Designing a minibinder for a Mesorhizobium N-acetyltransferase

How can a small protein cover a surface where oily side chains, charged groups and strand backbone lie side by side? Nonpolar groups gain from being buried, whereas polar ones need new partners when they lose water. This site on an N-acetyltransferase from Mesorhizobium sets that problem for a 63-residue minibinder. All structures and binding outcomes here are computed, not measured in a laboratory.

Target sequence: MFSIAWGTVPEINEGIAEFVGARIEGGYRGFGEHMSMAVLDGERLVAGLVFHNYSPETGVIEFSAASSSERWLTRPVLWAMFDYAFNQAKCQMVLMRVSELNRTWNGRGIRRILRAYGFKETRIDDLRGRGIAEMVYTLTDEAWASNGFHRQHAKEARIAA

Starting binder: MTYVFDTPEEEKKSREFAEIIKKNAEIPFPEAFIPLDDSGKSIFEEFLTPEELEELRRQAAAR

The two are predicted to dock like this:
Amino acid sequence: MFSIAWGTVPEINEGIAEFVGARIEGGYRGFGEHMSMAVLDGERLVAGLVFHNYSPETGVIEFSAASSSERWLTRPVLWAMFDYAFNQAKCQMVLMRVSELNRTWNGRGIRRILRAYGFKETRIDDLRGRGIAEMVYTLTDEAWASNGFHRQHAKEARIAA
Amino acid sequence: MTYVFDTPEEEKKSREFAEIIKKNAEIPFPEAFIPLDDSGKSIFEEFLTPEELEELRRQAAAR
């Protein structure tokens, strides 16, 4: 039912980024150089992720995401997105920027999930304009490796290596 | 990062684009397309209370 599709073909990469850009606040445009991933539910694209603002010098990459389904985010999907950032791109940190006005992601339940996964939350007043804070979420490779969400996958990966 | 319900037009576009993705997966380099098991619950279903899940839906509908 669910499938992952990486934007290894430019048309696919851009189409996934357009899905995300059309749905996030602040308008789409200016992801810059990026790699994207789609989540499909059967015959429907239901989520997109865009990895951008990659800094190999510091090992930091940002991602932006949007979805039209509450069921897309499973452990295999989480593994794929963070395996890309930490194991393939060799980053030490993943970053998300979320407007404080984003009512979906500022909910108590979502913030609890982010904390359980190992993210740290930093509020930066006025970063989105006077009176509007940016909520910055960071996840280190160490926090990801120890968060407990992927014990079975990590065990299988060590055996296969 | 955001979750919003699709309009009918957005859903149609998403279905059309998914077909393009699947057709491209039949060409060389199929590893860019990975079918998943459908047996797991989403993180939202697993970790949110019913009230929190309903609030998520309400926010998604409000756009």
């Amino acid at each position: 039912m669910f499938s992952i599709a990486w934007g290894t073909v430019p048309e696919i990469n851009e189409g996934i980024a357009e899905f995300v850009g059309a749905r996030i606040e602040g308008g789409y445009r200016g992801f810059g150089e990026h790699m994207s991933m789609a989540v499909l539910d059967g015959e429907r694209l239901v989520a997109g992720l865009v990895f951008h603002n990659y800094s190999p010098e510091t090992g930091v990459i940002e991602f932006s995401a949007a979805s039209s389904s509450e069921r897309w985010l499973t452990r295999p999907v989480l593994w794929a997105m963070f395996d890309y950032a930490f194991n393939q791109a060799k980053c030490q940190m993943v970053l998300m920027r979320v407007s404080e006005l984003n009512r979906t992601w500022n909910g108590r339940g979502i913030r609890r999930i982010l904390r359980a996964y190992g993210f740290k939350e930093t509020r930066i007043d006025d970063l989105r304009g006077r009176g509007i804070a940016e909520m910055v979420y960071t996840l280190t490779d160490e926090a990801w490796a120890s968060n407990g969400f992927h014990r079975q996958h990590a065990k299988e990966a060590r055996i296969a290596a | 990062m955001t979750y919003v319900f699709d309009t009918p037009e957005e859903e149609k576009k998403s279905r059309e684009f998914a077909e393009i993705i699947k057709k491209n997966a039949e060409i060389p380099f199929p590893e860019a397309f990975i079918p998943l098991d459908d047996s797991g619950k989403s993180i939202f279903e697993e970790f949110l209370t019913p009230e929190e899940l309903e609030e998520l839906r309400r926010q998604a509908a409000a756009r």

Each step alters the incumbent, meaning the best design so far. Residues belong to the binder unless marked as the target's.

1. Does E10Y make the binder stickier to the target? Prediction: No, less sticky. E10, in the first helix, only grazes target R23, and with tyrosine there the binder cannot be placed reliably. So faint a contact does not explain the loss. The starting design remains the incumbent.

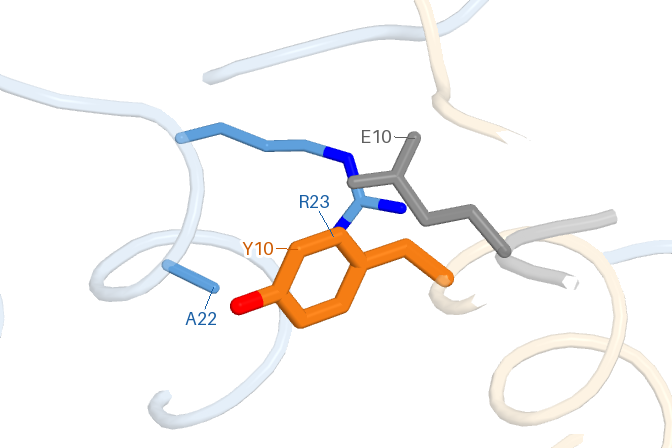
E10Y near target A22 and R23, with the old side chain gray, the new one orange and target residues blue. The close-ups each come from a single predicted structure, whose polar contacts are dashed; the text follows the consensus of the predictions, so the two can differ.

2. What does E10R do to the interaction? Prediction: Nothing notable; the interaction holds. Arginine brings a like charge near target R23, while elsewhere F17 meets target I16 and S39 meets target T74. Position 10 apparently does not need an acid, but the replacement is not kept.

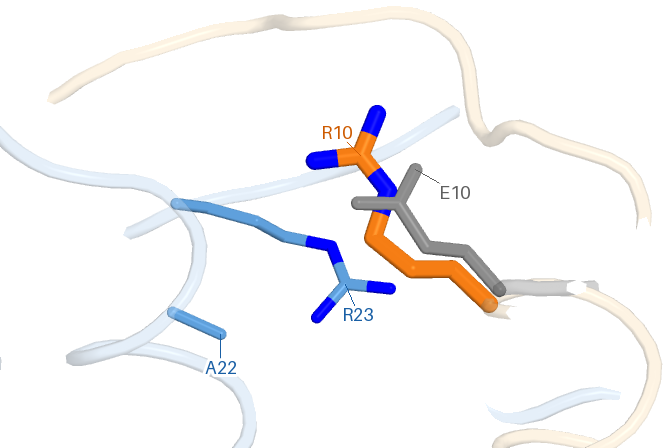
E10R beside target A22 and R23.

3. Do E10T, S42D and I43T together weaken binding? Prediction: Yes, they do. In the incumbent, loop residue S42 hydrogen-bonds to the backbone of target E70, and I43, in the second helix, nestles among target L73, R75, L78, I113 and F149. The variant has no dependable placement and is dropped. An acid near target E70 or a polar threonine in that largely oily patch could be costly, but the three effects cannot be separated.

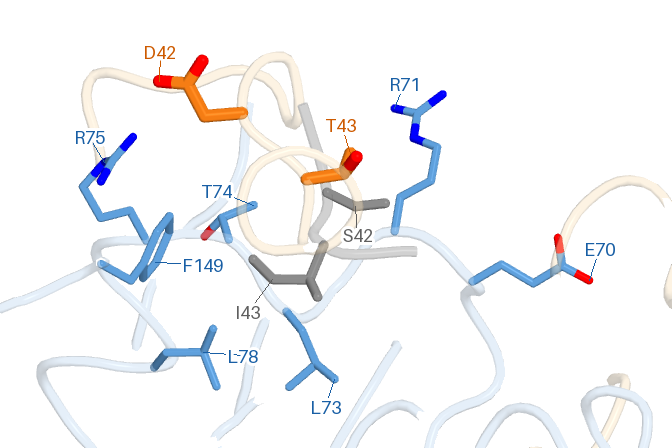
S42D and I43T with target E70, R71, L73, L78 and F149.

4. Is the S14V variant better, worse or a tie? Prediction: Worse. S14, in the first helix, rests against target L45 and shares a backbone hydrogen bond with it. Valine leaves the binding geometry uncertain, perhaps because its branched side chain crowds this close approach. Serine stays.

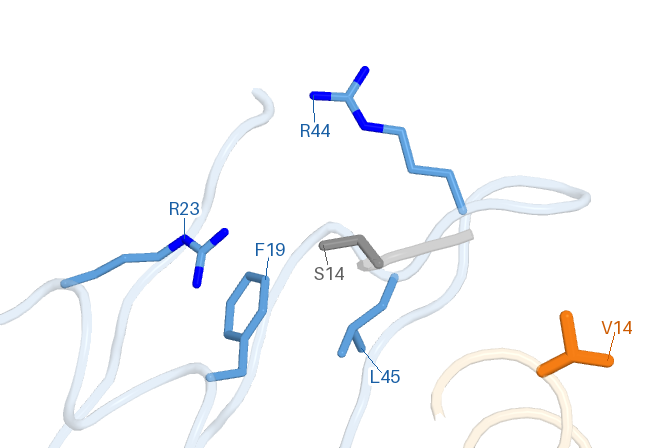
S14V, laid onto the earlier design's pose, with target F19, R23, R44 and L45.

5. Does R57F make the binder stickier? Prediction: No, less sticky. R57 reaches from the third helix to form a salt bridge with target E70. Phenylalanine cannot pair with that charge, which may be why no convincing complex emerges. The incumbent stands.

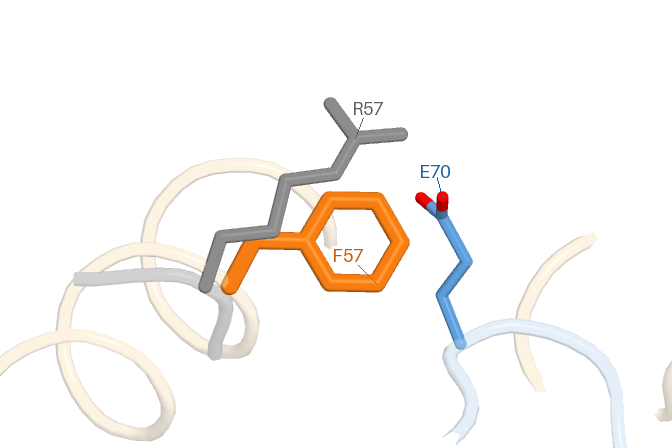
R57F beside target E70.

6. What do E11D and E52D do to the interaction? Prediction: Little; it holds. In the first helix, E11 leans on target R44, whereas D11 forms a salt bridge with it. In the third, the shorter D52 hardly reaches target G109 and R112, giving up the salt bridge to the latter. Gain and loss may cancel, and neither replacement is kept.

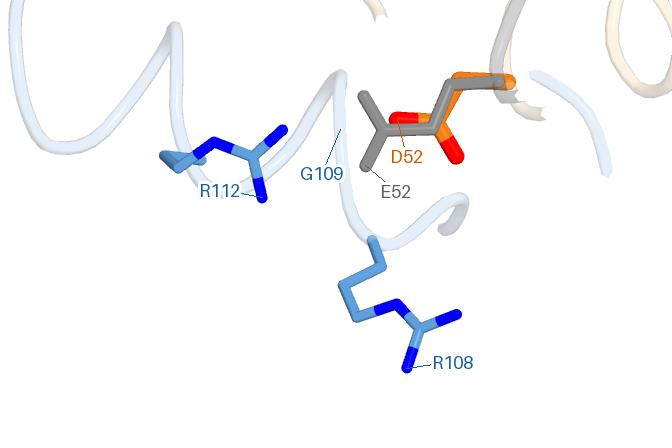
E52D with target R108, G109 and R112.

7. Does L56V weaken binding? Prediction: No, binding looks unaffected. This third-helix position trades contact with target T104 for contact with target I110, suggesting that either nonpolar side chain finds something to rest on. The incumbent keeps leucine.

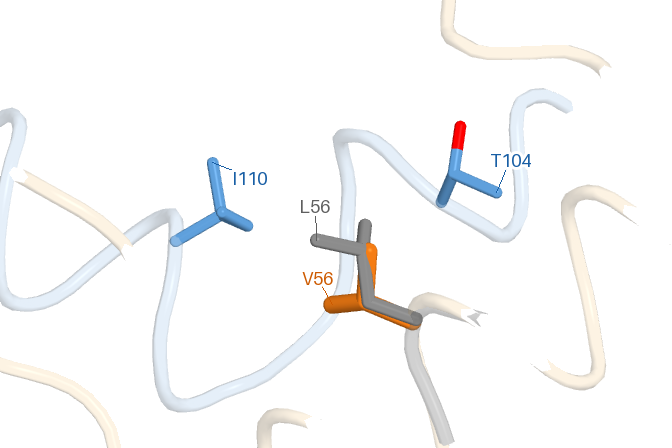
L56V with target T104 and I110.

8. Is D6G better, worse or a tie? Prediction: Worse. Loop residue D6 forms salt bridges with target R23 and R44 and a hydrogen bond with target S68. Glycine removes that side chain and adds flexibility, and either could explain why the variant finds no clear seat. D6 stays.

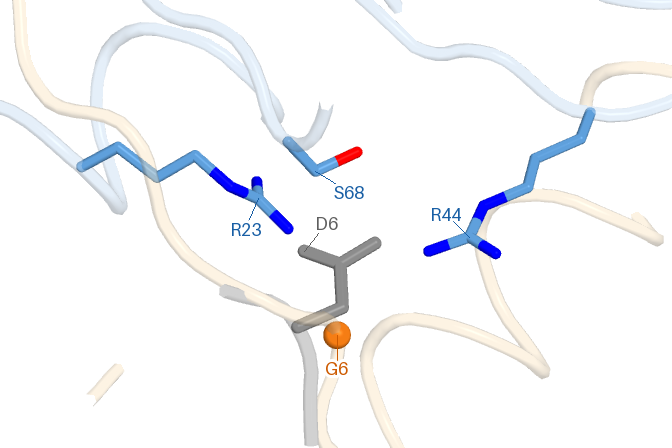
D6G with target R23, R44 and S68.

9. Do T2V, I43L and F44P make the binder stickier? Prediction: Yes, stickier. In the first strand, V2 keeps the backbone hydrogen bonds to target A65 and S67 and adds packing against target R23, I24 and A66. L43 retains the backbone bond to target L73 and contacts with target L78, I113 and F149. Next door, P44 largely abandons the contacts F44 makes with target E70, L73, I110 and I113. Improved fit elsewhere may outweigh that loss, though no single replacement can be credited. All three enter the incumbent.

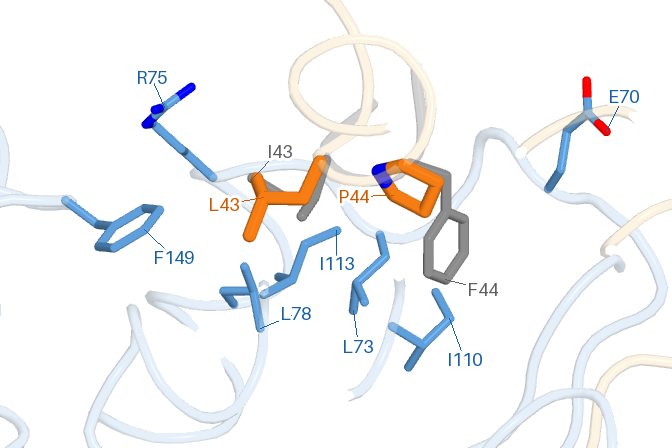
I43L and F44P with target E70, L73, L78, I110, I113 and F149.

10. What do F17M and F47Y do to the interaction? Prediction: Nothing notable. In the first helix, M17 still touches target I12 and G15 but exchanges target I16 for L45. In the second, Y47 reproduces the contacts of F47 with target R112, I113 and F149. Similar coverage plausibly explains the tie, and the pair is set aside.

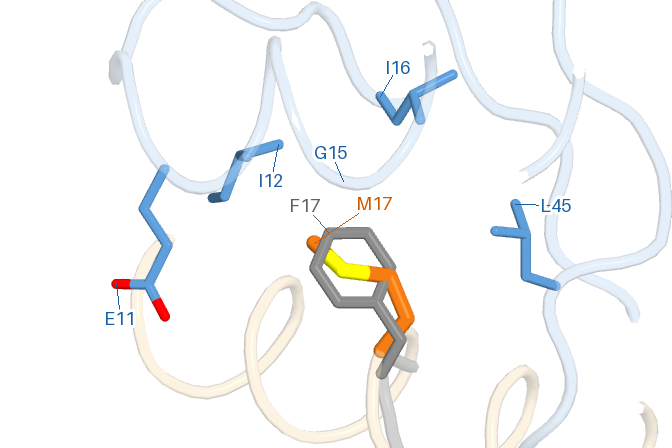
F17M with target I12, G15, I16 and L45.

11. Do E10D and L36Y weaken binding? Prediction: Yes, greatly. L36, in the second strand, shares a backbone hydrogen bond with target F2 and fits against target F2, I4 and P76, while E10 is peripheral. The variant cannot be positioned with confidence and is discarded. Tyrosine may be too bulky or polar for that niche, although E10D could contribute.

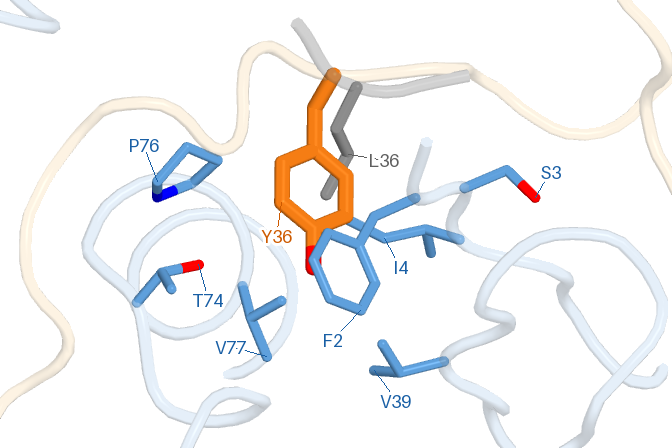
L36Y with target F2, I4 and P76.

12. Is the variant with I27N and A32M better, worse or a tie? Prediction: Better. Both positions lie in loops, and residue 27 has no lasting target contact before or after. M32 preserves the backbone bond to target W6 and now reaches target I12, while I21 gains contact with target A5. Extra nonpolar burial may help, but an indirect effect of N27 cannot be excluded. Both are carried forward.

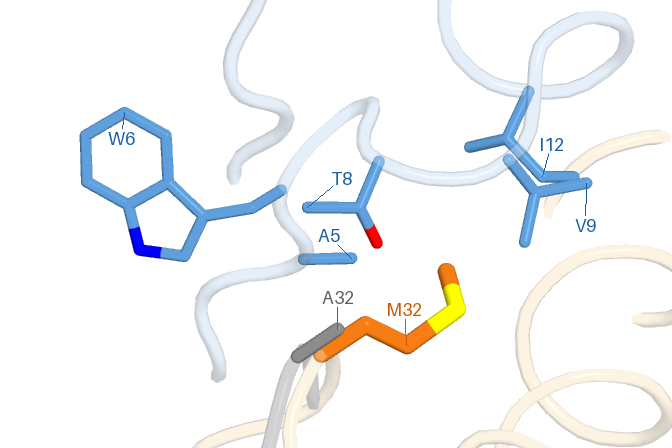
A32M with target A5, W6, V9 and I12.

13. Does E11Y make the binder stickier? Prediction: No, far less sticky. In this incumbent, E11 forms a salt bridge with target R44; with tyrosine, no trustworthy arrangement appears. Since aspartate is tolerated in step 6, the position seems to favor an acid over a bulky neutral ring. E11 stays.

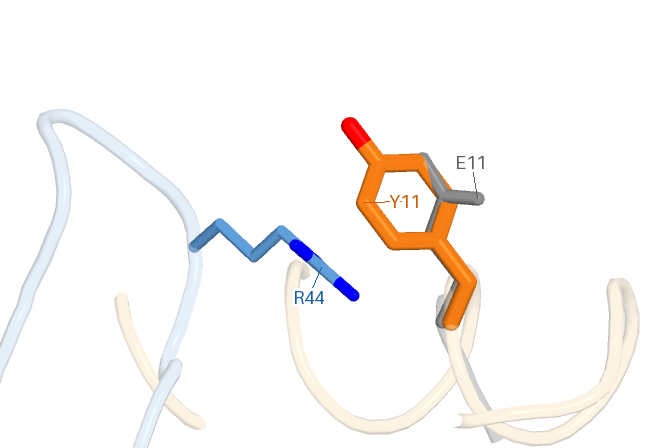
E11Y beside target R44.

14. What does K22L do to the interaction? Prediction: It tightens it. K22, in the first helix, hydrogen-bonds to the backbone of target G42. Leucine instead lies against target L40 and E43, and A18 also gains contact with target E43. This packing may be worth more than a hydrogen bond for which water competes. L22 joins the incumbent.

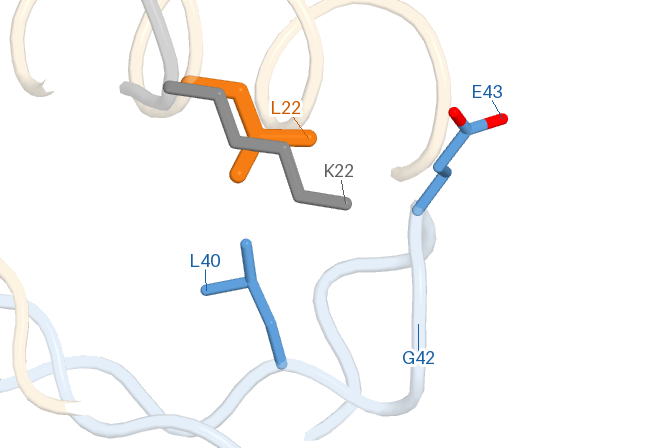
K22L with target L40, G42 and E43.

15. Do M1L, E46D and Q59D weaken binding? Prediction: Yes, they do. At the chain's start, L1 keeps the contacts with target A65, N102 and W105. D46, in the second helix, keeps the salt bridge to target R75, and D59, in the third, turns a hydrogen bond with target R103 into a salt bridge. These contacts do not account for the decline, and none of the replacements is kept.

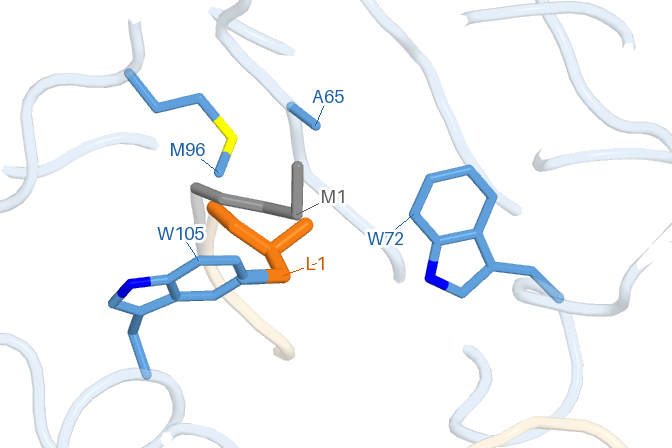
M1L with target A65, W72, M96 and W105.

16. Is Y3F better, worse or a tie? Prediction: Better. This first-strand ring still lies along target S68, S69, E70 and T104, but loses its hydrogen bond to target E70. Elsewhere, S42 gains contact with target L73 and V4 loses contact with target R23. The hydroxyl's bond may not repay the cost of shedding water. F3 is kept.

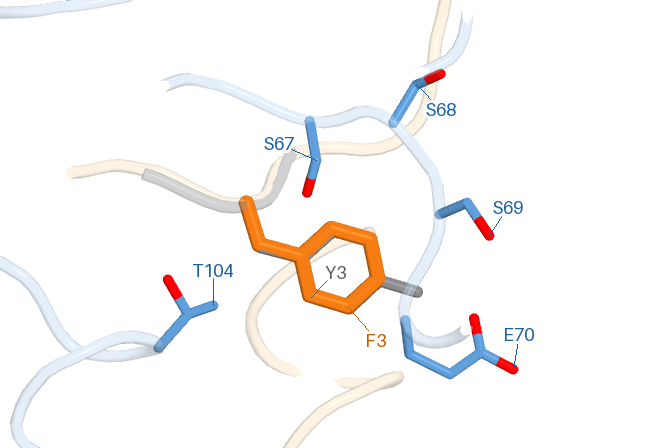
Y3F with target S68, S69, E70 and T104.

The best design overall carries T2V, Y3F, K22L, I27N, A32M, I43L and F44P. It is predicted to bind far better than the start, with a confidently modelled interface.

Final binder: MVFVFDTPEEEKKSREFAEIILKNAENPFPEMFIPLDDSGKSLPEEFLTPEELEELRRQAAAR

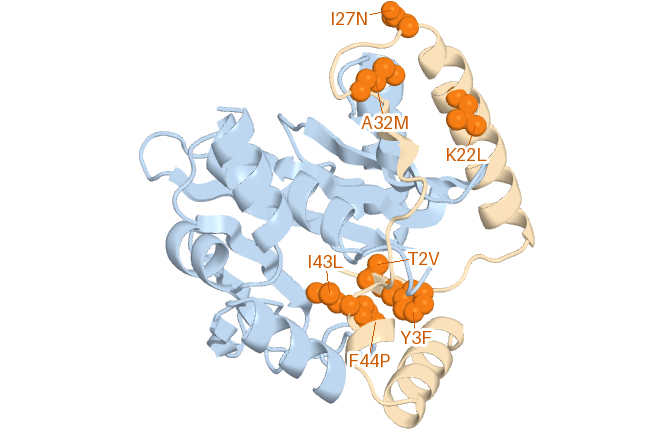
The final complex, with the target pale blue, the binder pale orange and side chains that differ from the start as orange spheres.

What does this target want from a binder? The predictions favor two stretches of backbone pairing: binder residues 2 and 4 along target A65 and S67, and residues 32, 34 and 36 along target W6, I4 and F2. Around them, they favor nonpolar side chains. Phenylalanine at 3 and leucine at 22 each help as single replacements, while V2, M32 and L43 are supported only as members of groups. Position 17 covers target I12, and positions 43 and 47 cover target I113 and F149.

The predictions also favor keeping acids at 6 and 11 by target R44, arginine at 57 opposite target E70, and a small serine at 14. They argue against removing those charges, placing valine at 14 or placing tyrosine at 10 or 11. Less certainly, since these are tried only in combination, they argue against tyrosine at 36, an acid at 42 and a polar side chain at 43.